Researcher: The target is PqqD from Pseudomonadota, a peptide chaperone in pyrroloquinoline quinone biosynthesis. The site consists mostly of its strands and neighbouring loops, and the design is a 91-residue minibinder.

Target sequence: MTSPTLPTPEHRYVINPLFLFRWEASQNAHVLLYPEGVVKLNASAASILKLCNGTYNVTQMVDHLSERYDGSPRELIGQSLIKFLEAADAKGWINAVA

Starting binder: QAERVDVERTTVRLRTPDFVGTLTRLLLGKTVYVMIIIRDLNDKILWVAFPVYEDGRLVDERVTEFAKNIDEEEVERIVELMIRKLEALQQ

This is the structural model for those sequences.
Amino acid sequence: MTSPTLPTPEHRYVINPLFLFRWEASQNAHVLLYPEGVVKLNASAASILKLCNGTYNVTQMVDHLSERYDGSPRELIGQSLIKFLEAADAKGWINAVA
Amino acid sequence: QAERVDVERTTVRLRTPDFVGTLTRLLLGKTVYVMIIIRDLNDKILWVAFPVYEDGRLVDERVTEFAKNIDEEEVERIVELMIRKLEALQQ
């Protein structure tokens, strides 16, 4: 099995401007809000989306997540990040930017 | 993992000769999220705003302009009309 068509190490991401990413106290969680509704996020998804502000490329995202999750091998963090970015991109939550 | 959340949602639309506006109000807990999208007649997004209210007060807002030459006075007029339509539905 070849690698999926991947985020490259140099890709940066932003949250799709049709979505609002915020902490929602009534859900005790971060949420994505969009015209069709609201999605509640788990902690790892929220941690990744906090980095999707156009500032960090994929390599830098791995660095930040490795500091937060220092008990996990960097390779596994990277694999989970790439899987999340592919799924979020497919759902229209995020966009790749230069 | 992501879960859909049940929310109270109301949407109003307004069409002018040049634009289509959509305003969606979401109530979740004590927070009111308002999502305002202005599109041209080809469905291209021109302007987006997400004001957030708690206790009737604006506590946060994000505005994104996709078209630099948009007529700001017309955007304000469309938004005001959509707000009036929303208020009429809440009687």

How do they meet?

Modeller: All structures and outcomes here come from computation, not measurement. The binder's first residues pair backbone to backbone with target Val38, Lys40 and Asn42. Its later strands cover nonpolar target residues, including Leu18, Leu20, Leu33 and Pro35, and reach the charged Arg22 and Glu24. Each variant mutates the incumbent, the best binder so far, and is compared with it.

Researcher: If the binder carried Gln1Phe and Met35Glu, would its binding get stronger?

Modeller: No, it is predicted to weaken instead. At the binder's tip, Phe1 keeps the backbone bond to target Asn42 and adds contact with Ala45 and Phe84. In strand 4, however, Met35 lies against target Leu33, Tyr34 and Pro35, while glutamate reaches only Pro35. A charge on that nonpolar patch may outweigh the new packing. The starting design stays.

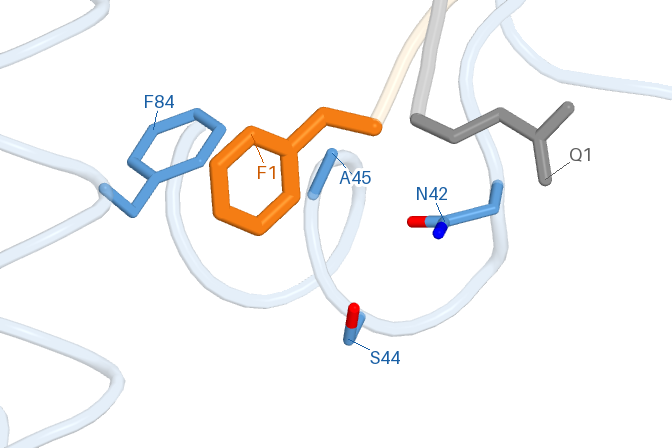
Gln1Phe near target Asn42, Ala45 and Phe84, with the old side chain gray, the new one orange and target residues blue. In every panel, a dashed line is a polar contact in that particular model; the discussion ignores those that don't recur across predictions.

Researcher: Would you expect Arg9Asn, Phe50Trp and Arg62Met to loosen the binder's hold?

Modeller: Yes, the predicted hold loosens. Binder Arg62, in strand 6, hydrogen-bonds to the backbone of target Pro17 and Phe19, which methionine's side chain cannot do. In strand 5, Trp50 bonds to target Leu18's backbone, but its packing shifts from Leu18 and Phe19 toward Leu33 and Tyr34. Binder position 9 has little contact to lose. Either of the other mutations could be responsible.

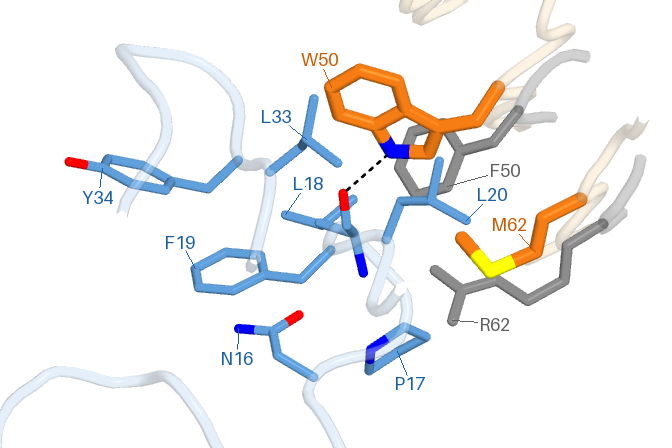
Phe50Trp and Arg62Met beside target Pro17, Leu18, Phe19 and Leu20.

Researcher: Would it bind better or worse after Glu3Val, Arg4Lys and Tyr33Phe?

Modeller: Worse, according to the prediction. Val3 preserves the backbone bond to target Lys40, but Lys4 lacks arginine's hydrogen bond to target Tyr34. In strand 4, Phe33 has no hydroxyl for target Glu24. Binder Thr31 picks up a bond to that glutamate, apparently without making up for the losses.

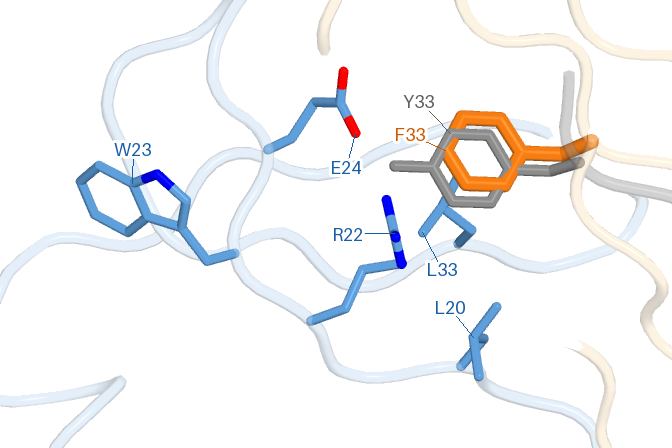
Tyr33Phe among target Leu20, Arg22, Glu24 and Leu33.

Researcher: Do Ala2Val, Arg9Ser and Asp60Ser leave binding unchanged?

Modeller: No, predicted binding goes down. Val2 still rests on target Trp93, and Ser9 gives up only a glancing contact. Ser60, in strand 6, loses aspartate's salt bridge to target Arg22, although binder Glu54 forms one instead. Hydrogen bonds to target Asn42 and Tyr34 also disappear, so the cost may be spread out.

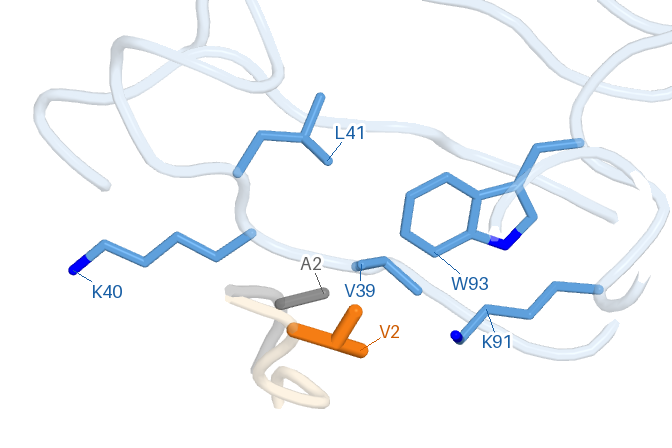
Ala2Val near target Val39 and Trp93.

Researcher: Is the variant with Arg4Lys and Arg9Trp worth pursuing for binding?

Modeller: No, it is predicted to bind worse. Trp9, in strand 2, gains packing against target Tyr34 and Gly37. But Lys4 again misses the bond to Tyr34, and binder Leu26 and Leu28 lose contacts. The bulky ring may be gaining its place at their expense.

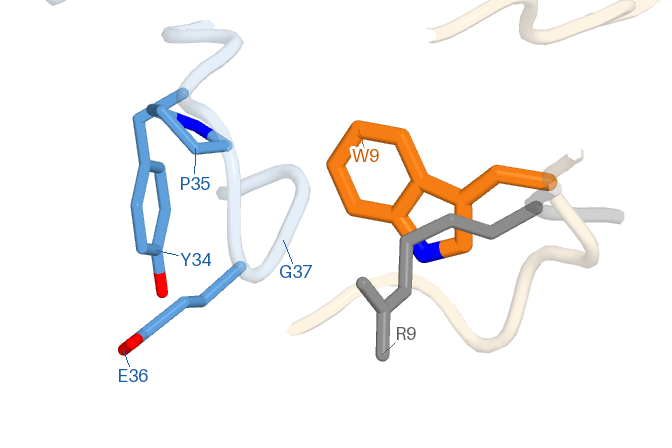
Arg9Trp beside target Tyr34, Pro35, Glu36 and Gly37.

Researcher: With Gln1Ser and Thr31His, would binding get stronger?

Modeller: Yes, it is predicted to strengthen. Ser1 keeps the backbone pairing with target Asn42 and adds another hydrogen bond to it. In strand 4, Thr31 only grazes target Glu24, whereas the longer histidine hydrogen-bonds to it. Either polar gain could explain the result, and both mutations pass into the new incumbent.

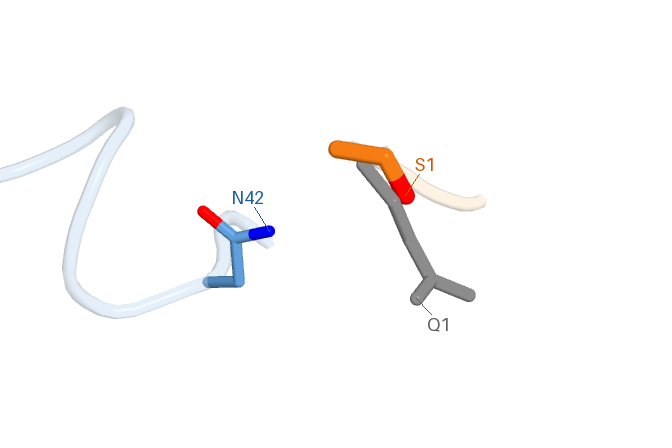
Gln1Ser next to target Asn42.

Researcher: Would you expect Met35Glu and Glu61Ile to loosen the hold?

Modeller: Yes, the modelled hold loosens greatly. Binder position 61 has no lasting target contact before or after. Glu35 loses methionine's contacts with target Leu33 and Tyr34, while binder Phe50 leaves target Leu18 and Phe19. I suspect the carboxylate disturbs this incumbent's nonpolar packing, though an indirect effect of Ile61 is possible.

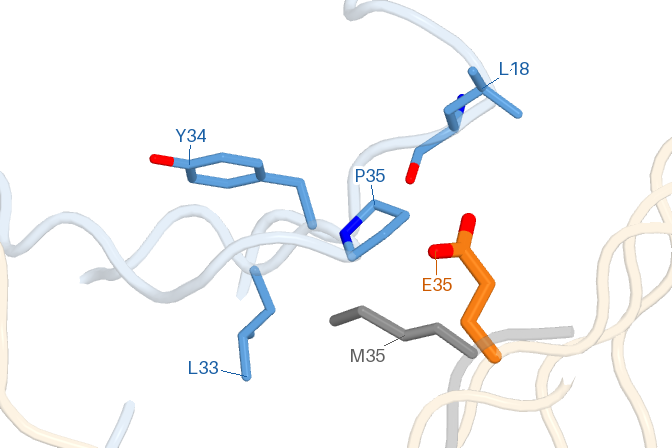
Met35Glu among target Leu18, Leu33, Tyr34 and Pro35.

Researcher: Is binding better or worse after Met35Gln, Arg62Glu and Phe66Leu?

Modeller: Far worse, in the prediction. Gln35 trades packing against target Leu33 and Tyr34 for a bond to Leu18's backbone. Leu66, in a binder loop, still touches target Pro17. Glu62 loses arginine's bonds to the target backbone, plausibly a serious cost, since a carboxylate cannot donate hydrogen bonds to carbonyl oxygens.

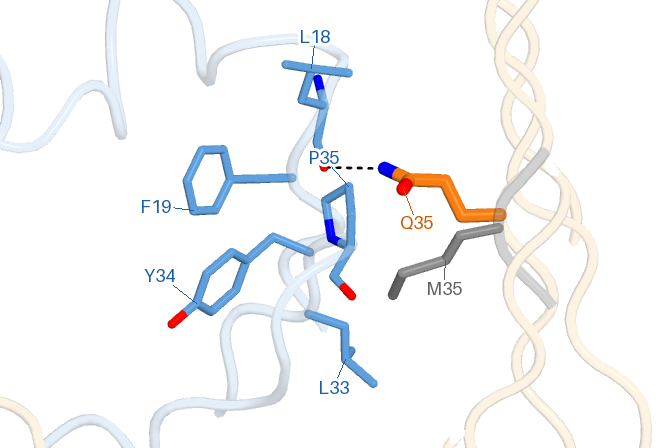
Met35Gln near target Leu18, Leu33, Tyr34 and Pro35.

Researcher: Do Met35Gln, Ile37Val and Phe66Leu leave binding unchanged?

Modeller: No, computed binding goes down. Gln35 makes the same trade, Val37 in strand 4 still meets target Leu18, and Leu66 now slips off target Pro17. Thinner nonpolar coverage may explain it. The drop is smaller than the previous one, which fits a useful role for binder Arg62 without isolating it.

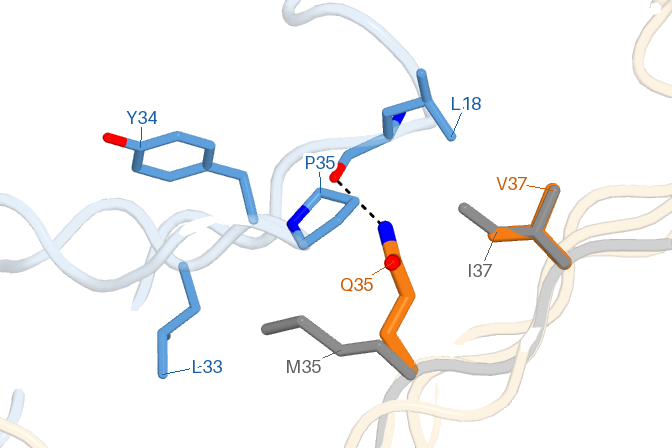
Met35Gln and Ile37Val with target Leu18, Leu33, Tyr34 and Pro35.

Researcher: Is the Phe50His, Thr64Ser and Phe66Leu variant worth pursuing?

Modeller: Not for binding, which is predicted to be about the same. His50 keeps a ring against target Phe19 and Leu20, losing Leu18 but bonding to Pro17's backbone, perhaps an even exchange. Binder Ser64 only brushes that proline, and Leu66 stays against it. The incumbent remains.

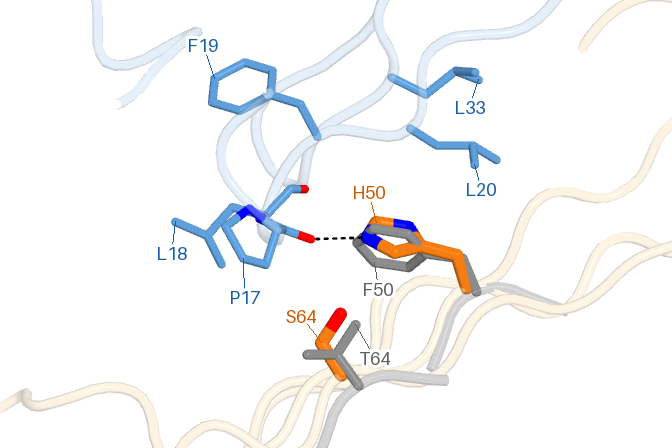
Phe50His and Thr64Ser beside target Pro17, Leu18, Phe19 and Leu20.

Researcher: If it carried Tyr33Leu, Ile37Trp and Arg62Met, would binding strengthen?

Modeller: No, it is predicted to weaken sharply. The binder cannot be placed reliably, so there are no new contacts to interpret. The mutations remove side chains that bond to target Arg22, Glu24, Pro17 and Phe19, and add bulk beside Leu18. Any of that could contribute.

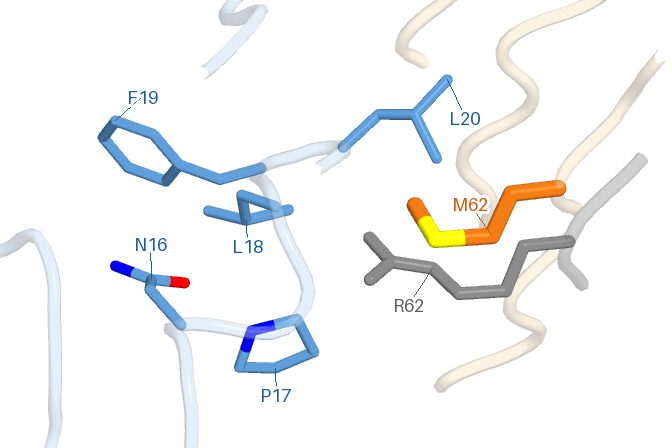
Arg62Met near target Pro17, Leu18 and Phe19.

Researcher: Would you expect Thr24Ile, Leu26Phe and Val48Ile to loosen the hold?

Modeller: No, they tighten the predicted hold. In strand 3, Ile24 keeps threonine's contact with target Pro35, and Phe26 extends from target Leu33 to Gly37 and Val38. In strand 5, Ile48 settles against target Pro17 and Leu18, which valine scarcely reaches. Binder Met35 no longer touches target Leu33. Fuller hydrophobic coverage probably helps, though no single mutation can take the credit. All three join the incumbent.

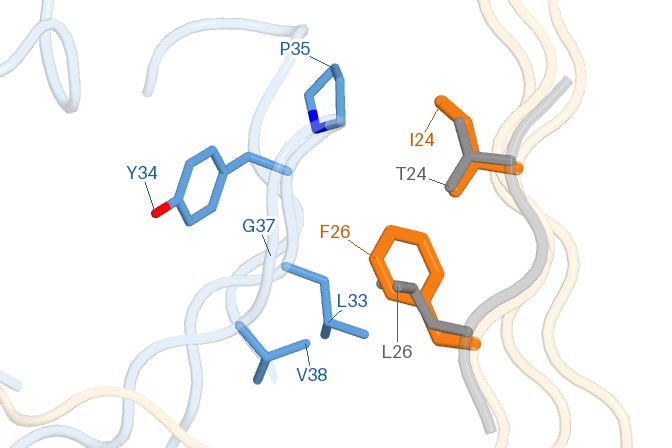
Leu26Phe and Thr24Ile with target Leu33, Pro35, Gly37 and Val38.

Researcher: Would it bind better or worse after Phe26Ile and Met35Glu?

Modeller: Neither, it is expected to be similar. Ile26 retains only target Val38, and Glu35 only target Pro35. Glutamate's earlier company with weaker variants therefore doesn't make it harmful everywhere. Perhaps methionine matters less now that it covers less and its neighbours cover more. Neither mutation is kept.

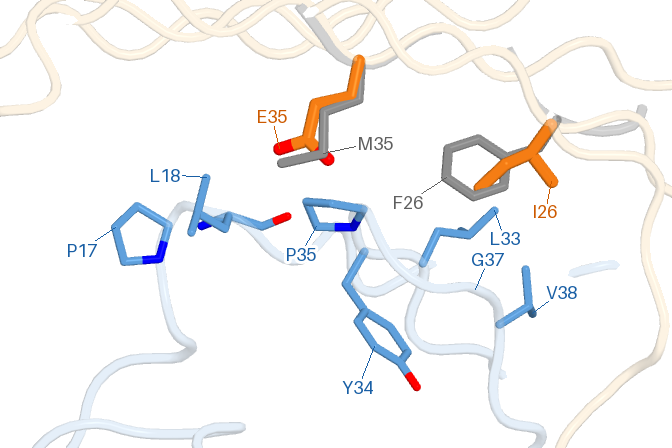
Phe26Ile and Met35Glu among target Leu33, Tyr34, Pro35 and Val38.

Researcher: Do Arg4Pro, Met35Glu and Gln90Leu leave binding unchanged?

Modeller: Yes, essentially unchanged in the prediction. In this incumbent, Arg4 merely skims target Val38 and Val39, as does proline. Position 90, in the binder's helix, makes no steady contact. Glu35 loses target Tyr34 but keeps Pro35, and again seems tolerated. The incumbent stands.

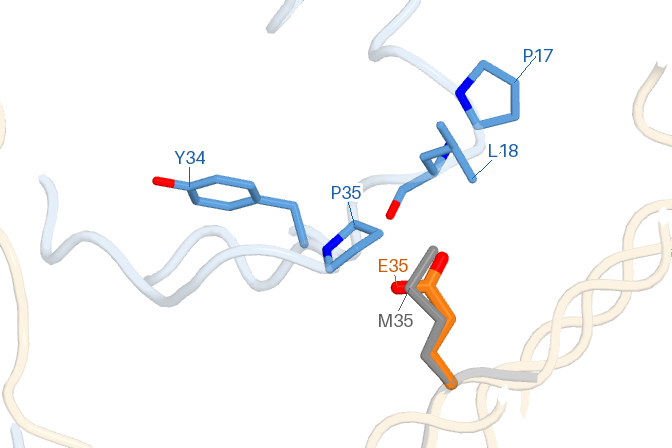
Met35Glu near target Pro17, Leu18, Tyr34 and Pro35.

Researcher: Is the variant with Arg13Pro, Phe26Ile and Val59Ile worth pursuing?

Modeller: No, it is predicted to bind far worse. No dependable bound arrangement emerges, so contacts cannot explain it. Ile26 is tolerated in an earlier variant, and Val59 hardly reaches target Arg22. Binder Arg13 has no steady target contact but lies in strand 2, where proline, lacking a backbone NH, could disrupt the fold.

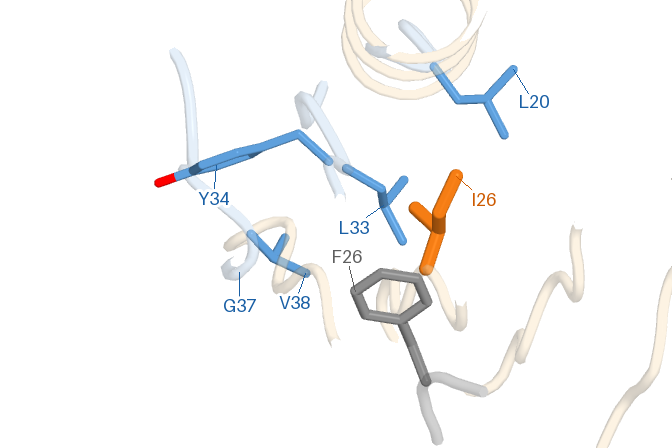
Phe26Ile, with the variant laid onto the incumbent's pose, near target Leu33, Gly37 and Val38.

Researcher: Would Glu3Ser, Tyr33Glu and Phe50Thr make binding stronger?

Modeller: No, it is expected to become much weaker. Ser3 loses the backbone pairing with target Lys40. Glu33 forms a salt bridge with target Arg22 but gives up Leu20 and Glu24, and Thr50 keeps target Leu20 but not Phe19. The new charge pair seemingly cannot make up for the lost rings and strand pairing.

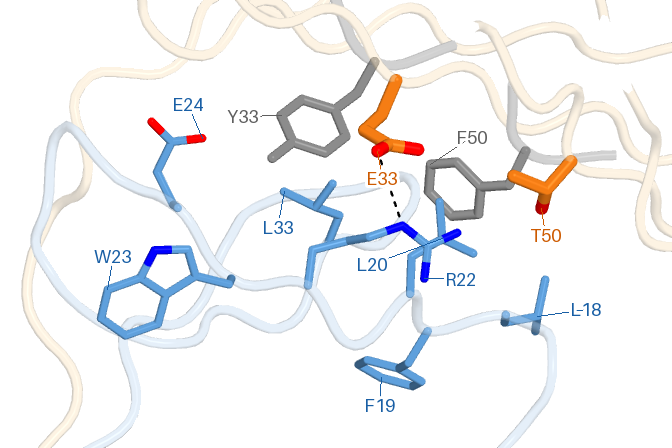
Tyr33Glu and Phe50Thr among target Phe19, Leu20, Arg22 and Glu24.

Researcher: Would you expect Phe26Ile and Glu76Arg to loosen the hold?

Modeller: No, the predicted hold is about the same. Ile26 loses target Leu33 but still covers Gly37 and Val38, while position 76, in the binder's helix, stays out of contact. This suggests binder position 26 need not be aromatic. Neither mutation carries forward.

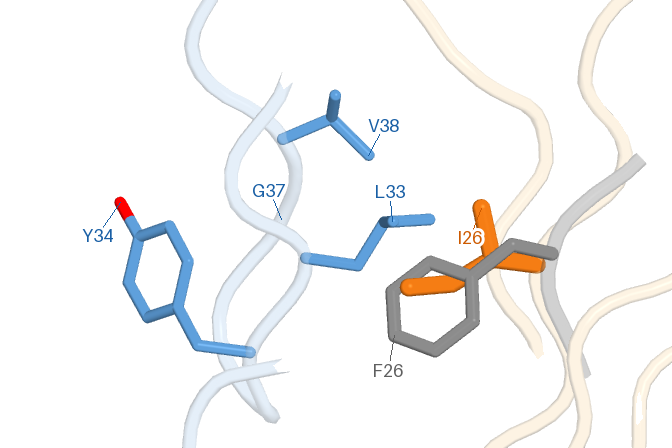
Phe26Ile beside target Leu33, Tyr34, Gly37 and Val38.

Researcher: Would it bind better or worse after Glu3Asn, Tyr33Phe and Ile48Ser?

Modeller: Worse, the prediction says. Asn3 keeps the backbone bond to target Lys40, but the binder's tip lets go of target Asn42, Val39 and Trp93. Phe33 stays packed without hydrogen-bonding to target Arg22 or Glu24. Small, polar Ser48 largely uncovers target Pro17 and Leu18. Each loss could matter, and the incumbent stays.

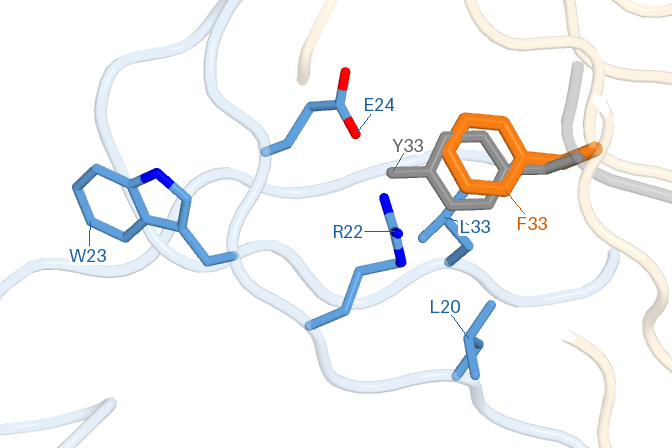
Tyr33Phe with target Leu20, Arg22, Glu24 and Leu33.

Researcher: Which design comes out best overall?

Modeller: The one carrying Gln1Ser, Thr24Ile, Leu26Phe, Thr31His and Val48Ile. It is predicted to bind better than the start, with a confidently modelled interface.

Final binder: SAERVDVERTTVRLRTPDFVGTLIRFLLGKHVYVMIIIRDLNDKILWIAFPVYEDGRLVDERVTEFAKNIDEEEVERIVELMIRKLEALQQ

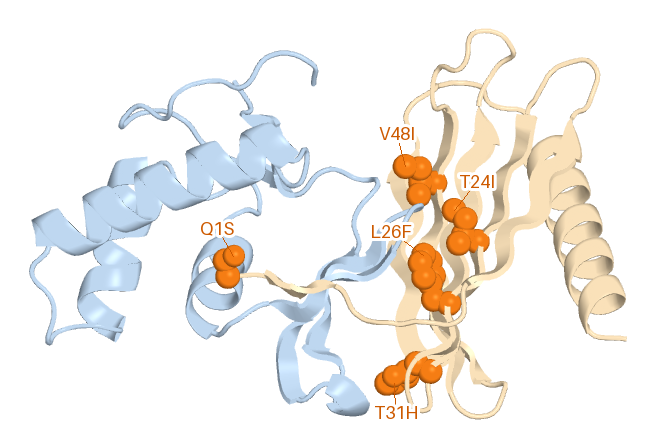
The final complex, with the target pale blue, the binder pale orange and side chains that differ from the start as orange spheres.

Researcher: So what does this target want from a binder?

Modeller: The predictions favor backbone pairing from binder positions 1, 3 and 5 to target Asn42, Lys40 and Val38, beside a well-filled hydrophobic face. On that face, binder Ile24 meets target Pro35, phenylalanine or isoleucine at 26 covers target Val38, and binder Ile37 and Ile48 cover target Leu18. A ring at binder position 50 suits target Phe19 and Leu20.

They also favor specific polar partners: binder His31 and Tyr33 for target Glu24, binder Tyr33 and Asp60 for target Arg22, and binder Arg62 for the backbone of target Pro17 and Phe19. Because the mutations come in groups, these individual roles are inferences.

They argue against stripping out those polar groups, putting small polar residues at binder positions 48 or 50, or placing proline in strand 2. Methionine is the safer choice at binder position 35, where glutamate appears tolerable only once the surrounding hydrophobic packing is fuller.